# Side-chain swaps in a nanobody against an archaeal four-helix bundle protein

Target, a four-helix bundle protein from Archaea: MQDFKKLKVWQESRELVKEIYKITEKFPMNEQYGITSQMRRAVTSISANIAEGCGKATQKEFRRFLVIANGSNKEVENFLIISNDLGYVNGVQLGEISQRYEKIGKMLTSLIKKLR

Starting nanobody, numbered sequentially along its chain: EVQLVESGGGLVQPGGSLRLSCAASDYYFLDYDMGWYRQAPGKGREFVAAIDMFGKTKYADSVKGRFTISRDNSKNTVYLQMNSLRAEDTAVYYCAAEDIYDDKKIYWGQGTQVTVSS

Predicted structure:
């Protein structure tokens, strides 16, 4: 029903996808089916669920997909913290990416509340 | 920082009609709940109508049944159709955009004059 490209939260999630794909290029090859795969699935799910929610006929259904997107955003945060623990992502990289997923989380939370 | 430009105001006789338009300068138009407010000389700014990103509307009691707010998300524009105008509707009409992510961020147009007189 709505054009997801006109939502800033979708554009922010699109940028997070790019950042995650870029940073995971440097992860060890033995993670290609491990944390690399899991992070890429989680981050693409954020933008995909926002877009799918925009295709729904009702505000209630839109809200449901935003809740799913917010869950996937939390998964990205989790995987980035773990990647830092494992030495795949340093503190500067984590700090830079965290600004984006934190912004997305605030935007999704506010929009979800508005749609109650 | 969205910029809002109102148009369509003017002089009209009682019982007449006007249509106000407000063009928004932001590609991300869905990020805003849109509204109209008005301010008569010597009075405070008062709510007239609002429309959210899904098209759900609210109206002040004084304009219900006479005014219709609408939005065209493809043109980044909100409208106020004003029918059965009365002298009491004379005011400067302001377009407002409220950020859907932060209700403390409200943006205002410069206003357009509506004058209802014989």
């Amino acid at each position: 029903m709505q054009d997801f490209k006109k939502l800033k939260v979708w554009q922010e999630s699109r940028e997070l996808v790019k950042e995650i794909y870029k940073i995971t290029e440097k992860f060890p090859m033995n993670e290609q089916y491990g944390i690399t795969s899991q992070m890429r699935r989680a981050v693409t799910s954020i933008s995909a669920n926002i877009a799918e929610g925009c295709g729904k006929a009702t505000q209630k259904e839109f809200r449901r997909f935003l809740v799913i997107a917010n869950g996937s955003n939390k998964e990205v945060e989790n995987f980035l913290i773990i990647s830092n623990d494992l030495g795949y992502v340093n503190g500067v990289q984590l700090g830079e990416i965290s600004q984006r997923y934190e912004k997305i989380g605030k935007m999704l939370t506010s929009l979800i509340k508005k749609l109650r | 920082e969205v910029q809002l430009v109102e148009s369509g105001g003017g002089l009209v006789q009682p019982g007449g009609s006007l249509r106000l338009s407000c063009a928004a300068s932001d590609y991300y138009f869905l990020d805003y709940d849109m509204g109209w407010y008005r301010q008569a000389p010597g009075k405070g700014r008062e709510f007239v109508a609002a429309i959210d990103m899904f098209g759900k509307t609210k109206y002040a009691d004084s304009v219900k049944g006479r005014f219709t707010i609408s939005r065209d998300n493809s043109k980044n524009t909100v409208y106020l159709q004003m029918n059965s105008l009365r002298a009491e509707d004379t005011a400067v009409y302001y377009c407002a955009a409220e950020d859907i992510y932060d209700d403390k961020k409200i943006y205002w147009g410069q206003g357009t004059q509506v004058t209802v007189s014989s």

All structures here are computed, so every binding effect is a prediction rather than a measurement.

## Round 1: Y28I/F54L

Is Y28I/F54L predicted to bind better than the starting design? No, it is a poorer binder in the model.

In the nanobody's CDR1 loop, Tyr28 lies against target Lys6, Leu7, Lys8 and Gln11, while the smaller Ile28 reaches only Lys8. In CDR2, Leu54 keeps target Gln59 but trades Gln2 and Phe62 for Leu115, and binder Met53 loses its backbone hydrogen bond to Gln2. Either swap could be responsible.

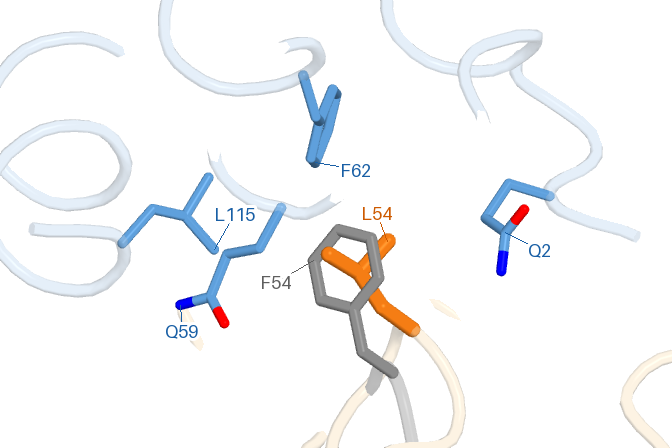
F54L beside target Gln2, Gln59, Phe62 and Leu115, with the old side chain gray, the new one orange and target residues blue. Here and below, any dashes link polar atoms that lie close in one sampled model; some don't hold up in repeat predictions, and the text doesn't count them.

## Round 2: D26E

How does D26E bind compared with the current lead, still the starting design? It is predicted to bind about equally well.

Asp26 in CDR1 only grazes target Lys8, and the longer Glu26 finds no steady partner. The position appears peripheral.

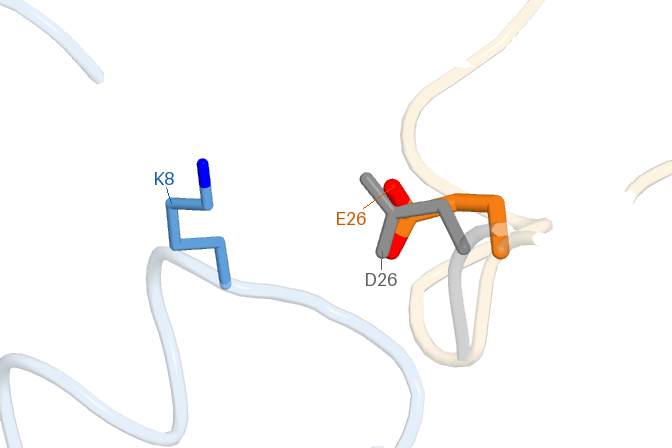
D26E near target Lys8.

## Round 3: L30E/D31W

Is L30E/D31W expected to increase affinity? No, a large decrease is expected.

In CDR1, Leu30 rests on target Gln2, Lys6 and Leu7, and Asp31 hydrogen-bonds to the backbone of Lys8. The variant has no reliable docking position. A charge beside target Leu7, or a bulky ring replacing a small polar group, could each disturb the fit.

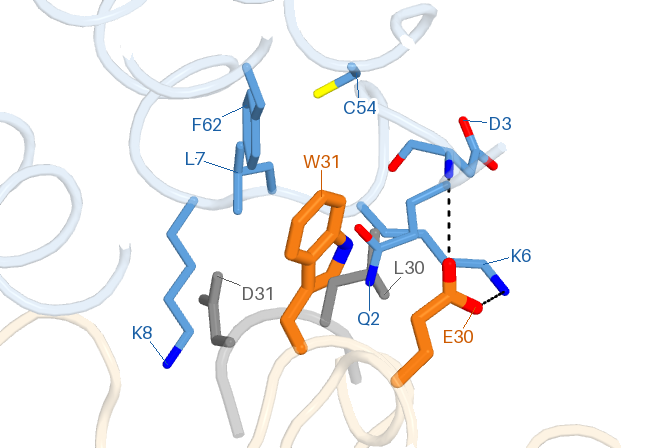
L30E/D31W near target Gln2, Lys6, Leu7 and Lys8.

## Round 4: Y27D/Y101M

Does Y27D/Y101M make a better binder? No, it is predicted to be poorer.

Tyr27 in CDR1 leans on target Lys6. Tyr101 in CDR3 covers target Val9, Met107 and Leu111, with hydrogen bonds to the Val9 backbone and Ser110. Both rings are removed, and the variant's placement is too uncertain to tell which matters more.

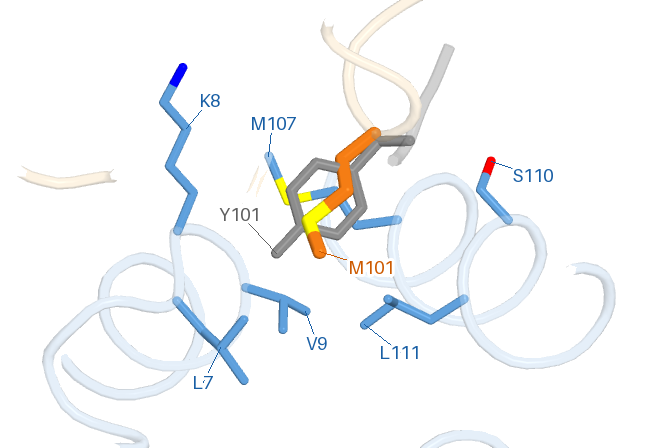
Y101M among target Val9, Met107, Ser110 and Leu111.

## Round 5: D31N/F54L

How does D31N/F54L compare with the current lead? It is predicted to bind more tightly and becomes the new lead.

Asn31 keeps the hydrogen bond to the backbone of target Lys8, adds one to that of Lys6, and touches Leu7. Unlike a carboxylate, an amide can donate as well as accept hydrogen bonds, which may suit this exposed backbone. Leu54 again shifts toward target Leu115. Binder Asp99 gains a salt bridge to target Lys8, while binder Met53 loses Gln2 and Phe62. Asn31 is a plausible source of the gain, but is not tested alone.

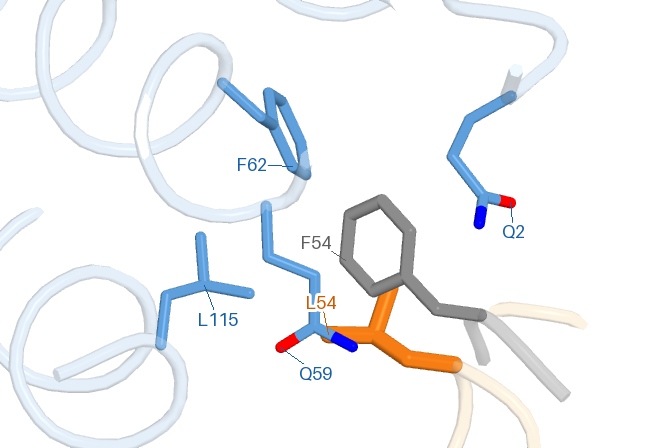
F54L with target Gln2, Gln59, Phe62 and Leu115.

## Round 6: D52S/Y101F

Should D52S/Y101F raise affinity? No real change is expected, and the lead stays.

Asp52 in CDR2 hardly reaches target Lys114, and Ser52 has no steady contact. Phe101 keeps target Lys8, Val9 and Met107, adding Leu111 and a backbone hydrogen bond to Ser110. Binder Glu98 gains a salt bridge to target Lys114 as binder Asp99 loses its own to Lys8. In this setting the hydroxyl at 101 seems dispensable.

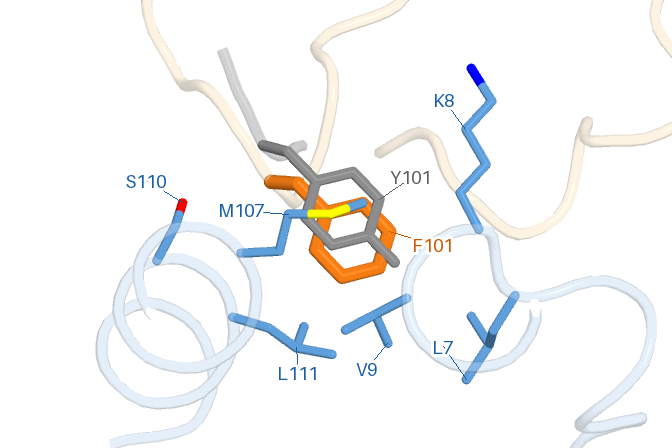
Y101F among target Lys8, Val9, Met107, Ser110 and Leu111.

## Round 7: Y28A/Y32D

Is Y28A/Y32D a better binder than the current lead? No, it is predicted to be far poorer.

Alanine removes the ring that spans target Lys6, Lys8 and Gln11. Tyr32, also in CDR1, only brushes target Lys8, though it might support its own loop. No dependable bound arrangement emerges, so the cause stays uncertain.

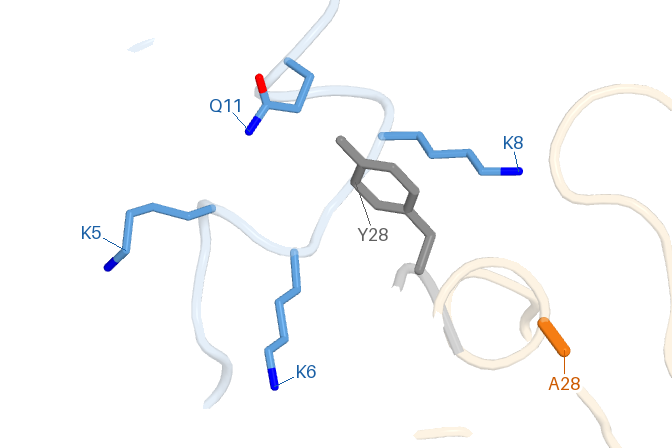
Y28A laid onto the earlier design's pose, beside target Lys5, Lys6, Lys8 and Gln11.

## Round 8: L30I/I100F

How does L30I/I100F bind relative to the current lead? More weakly, according to the prediction.

Ile30, branched closer to the backbone than leucine, keeps target Lys6 and Leu7 but loses Gln2. In CDR3, Phe100 spreads from target Lys114 onto Ser110 and Leu111. The salt bridge to Lys114 passes from binder Asp33 to Asp52, and binder Tyr101 leaves target Val9. The ring's wider reach may come at its neighbors' expense.

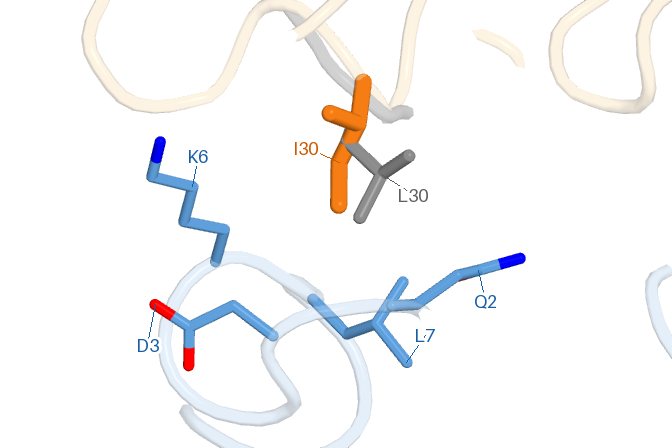
L30I beside target Gln2, Asp3, Lys6 and Leu7.

## Round 9: L30I/Y101L

Is an affinity gain expected from L30I/Y101L? No, a large drop is expected.

Ile30 again loses target Gln2. Leu101 retains only target Met107, giving up Lys8 and Val9. Since the previous round shares Ile30 and falls less, the missing ring at 101 is a likely contributor.

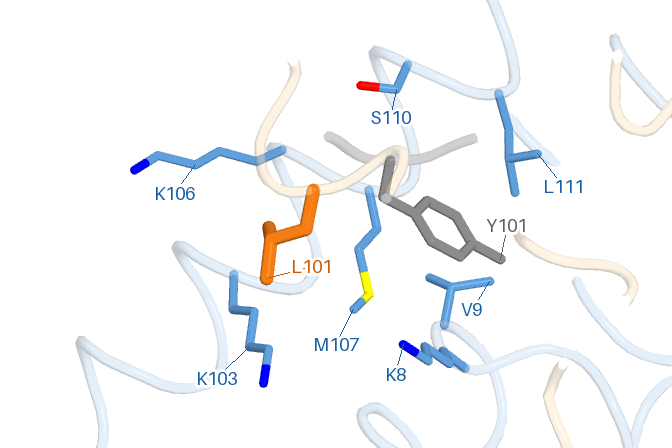
Y101L near target Lys8, Val9, Met107 and Leu111.

## Round 10: Y28W

Does Y28W give a better binder? Yes, it is predicted to, and it becomes the current lead.

Trp28 meets the same target residues as tyrosine: Lys6, Lys8 and Gln11. Its broader ring probably covers the lysines' hydrocarbon stems better, consistent with the poorer variants carrying isoleucine or alanine here. Binder Met53 regains target Gln2 and Phe62, and binder Leu54 reaches Gln2, although binder Asp99 loses its salt bridge. This lone swap earns the credit.

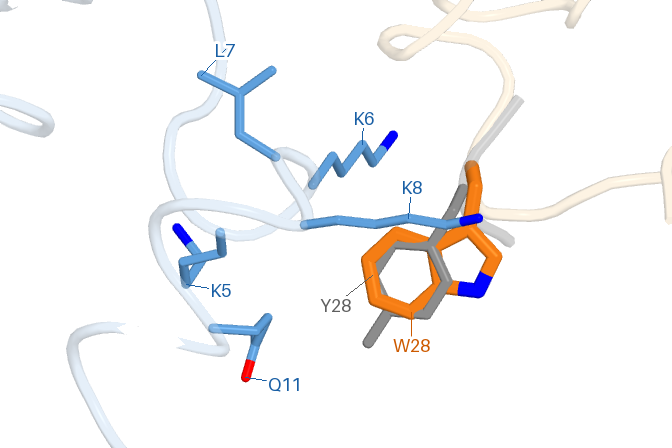
Y28W against target Lys6, Lys8 and Gln11.

## Round 11: Y32D/L54N

How does Y32D/L54N measure up to the current lead? Its predicted binding is much weaker.

Leu54 sits against target Gln2, Gln59 and Phe62, and polar asparagine may be a poor partner for that phenyl ring. However, both variants with Asp32 fare badly and lack a trustworthy pose, so losing binder Tyr32 may matter despite its faint contact with target Lys8.

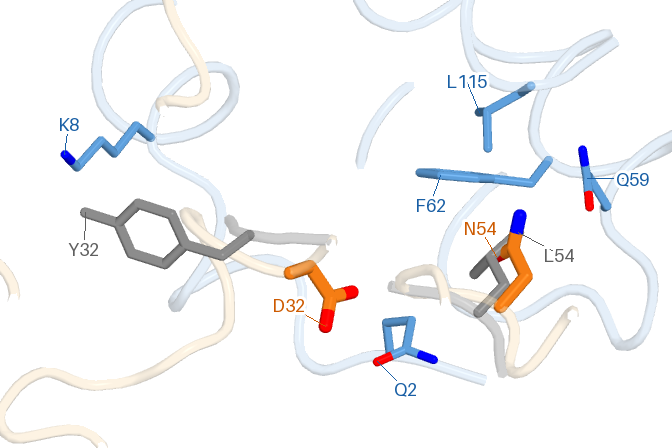
Y32D/L54N laid onto the earlier design's pose, near target Gln2, Lys8, Gln59 and Phe62.

## Round 12: I100Y

Is I100Y expected to improve affinity? No, a large decrease is expected.

Tyr100 keeps isoleucine's contact with target Leu111 and adds Lys114, and binder Asp99 recovers its salt bridge. But neighboring Tyr101 loses its hydrogen bonds to target Ser110 and the backbone of Lys8 and Val9. As with Phe100, a ring here seems to dislodge the adjacent tyrosine.

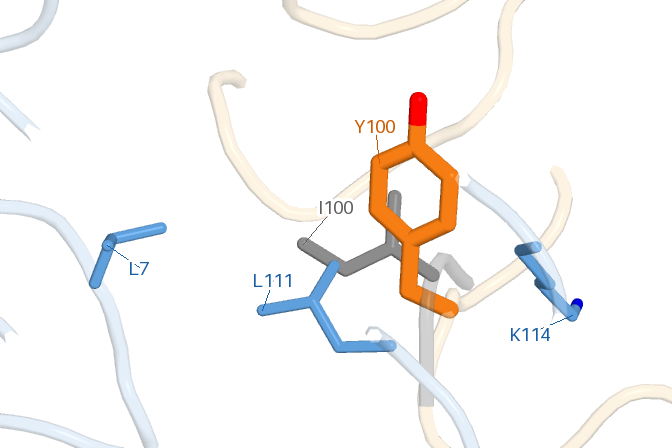
I100Y beside target Leu7, Leu111 and Lys114.

## Round 13: L30N/N31R

Is L30N/N31R the better binder? No, it is far poorer in the model.

Asn30 replaces the nonpolar side chain lying on target Leu7. Arg31 replaces the compact amide bonded to the target backbone and brings positive charge toward Lys6 and Lys8. Either could hurt, but with no settled pose these remain inferences.

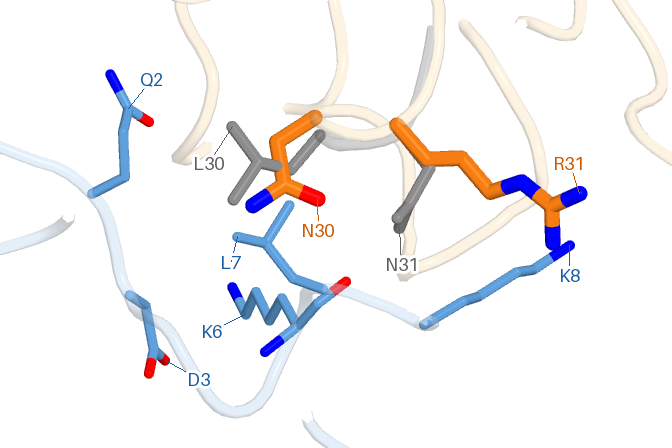
L30N/N31R laid onto the earlier design's pose, near target Gln2, Lys6, Leu7 and Lys8.

## Round 14: D52N/M53L

How does D52N/M53L bind compared with the current lead? It is predicted to bind more tightly and takes over as lead.

Asp52 only skims target Gln59, whereas Asn52 hydrogen-bonds to it, amide to amide. Leu53 preserves methionine's backbone hydrogen bond to target Gln2 and its contact with Phe62, using a less flexible side chain. Either change, or both, may help.

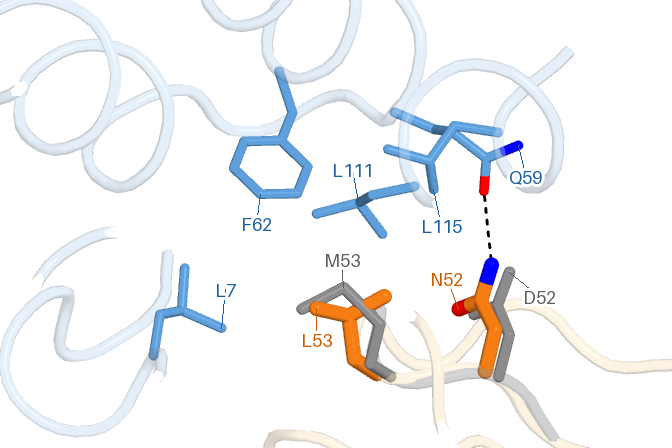
D52N/M53L near target Leu7, Gln59, Phe62 and Leu115.

## Round 15: K56Q

Should K56Q increase affinity? No change is expected, so it is not kept.

At this CDR2 position, lysine and glutamine both lie at the fringe of target Gln59. The charge here appears to matter little.

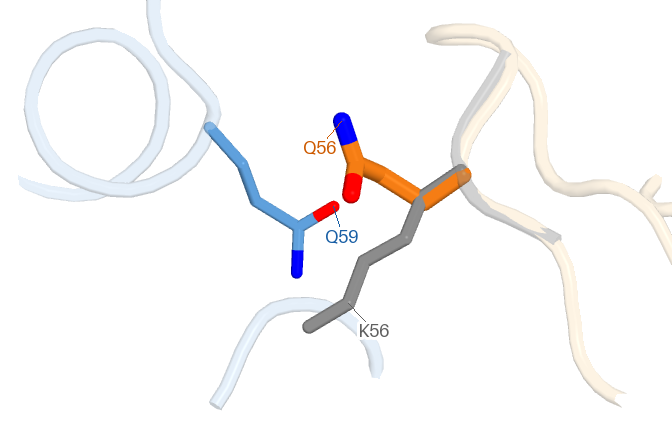
K56Q near target Gln59.

## Round 16: L53V/I100L

Does L53V/I100L outperform the current lead? No, it is predicted to be a far poorer binder.

The shorter Val53 keeps the backbone hydrogen bond to target Gln2 but no longer reaches Phe62. Leu100 retains isoleucine's contacts with target Ser110 and Leu111. Elsewhere, framework Asn73 and CDR3 Tyr101 lose hydrogen bonds to target Gln2 and Lys8, respectively. Lost reach at 53 is a plausible cause, though altered shape at 100 could contribute.

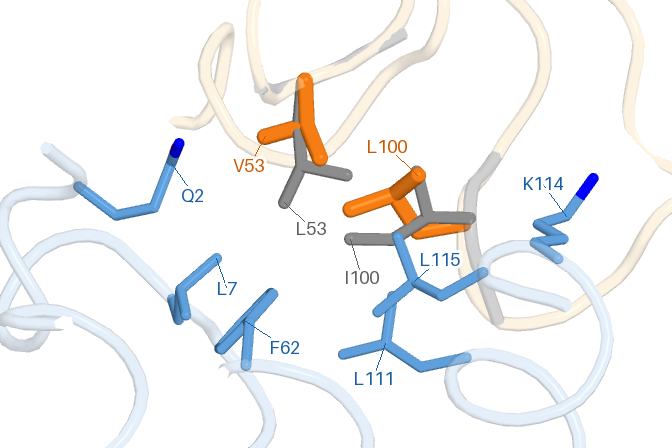
L53V/I100L near target Gln2, Phe62, Leu111 and Lys114.

## Round 17: N31D/L53F

How does N31D/L53F compare with the current lead? It is predicted to bind much more weakly.

Returning to Asp31 forfeits the hydrogen bond to the backbone of target Lys6. Phe53 extends beyond target Phe62 to Leu7, Leu111 and Leu115, while binder Asn73 loses its bond to Gln2. The extra nonpolar contact does not rescue the pair, and the ring may even crowd the site.

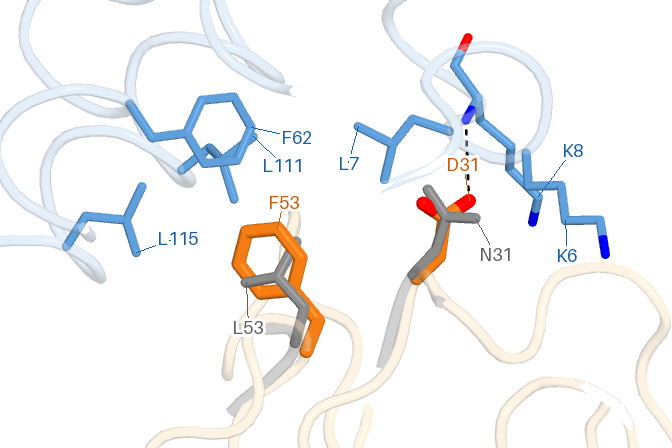
N31D/L53F among target Lys6, Leu7, Lys8, Phe62, Leu111 and Leu115.

## What this target wants from a binder

The best design overall comes from round 14 and carries Y28W/D31N/D52N/M53L/F54L. It is predicted to bind far better than the start, with a confidently modeled interface.

Final nanobody: EVQLVESGGGLVQPGGSLRLSCAASDYWFLNYDMGWYRQAPGKGREFVAAINLLGKTKYADSVKGRFTISRDNSKNTVYLQMNSLRAEDTAVYYCAAEDIYDDKKIYWGQGTQVTVSS

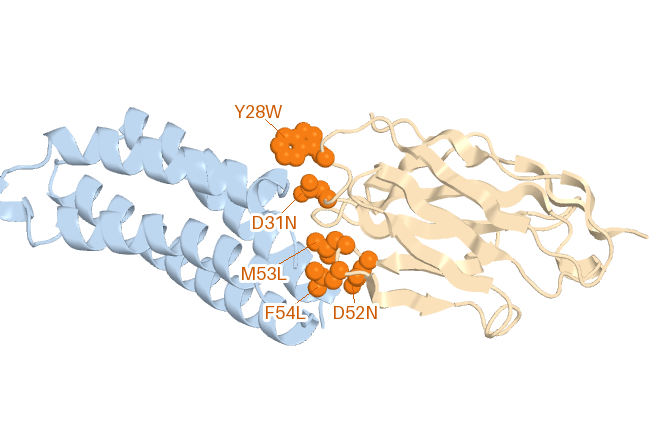
The final complex, with the target pale blue, the binder pale orange and side chains that differ from the start as orange spheres.

In CDR1, the predictions favor a broad aromatic at 28 over target Lys6 and Lys8, leucine at 30 against Leu7, and asparagine at 31 to bond with the target backbone. In CDR2, they favor asparagine at 52 facing target Gln59, and leucines at 53 and 54 against Phe62. In CDR3, they favor isoleucine at 100 on target Leu111 and an aromatic ring at 101 across Val9 and Met107. Binder Asp33 and Glu98 supply salt bridges to target Lys114, while the swaps at 26 and 56 make little difference.

The predictions argue against a ring at 100, small side chains at 28, nonaromatic ones at 101, polar ones at 30 or 54, bulky ones at 31, valine or phenylalanine at 53, and aspartate at 32. Only the warning against Tyr100 rests on a lone swap; the others come from pairs and are less certain.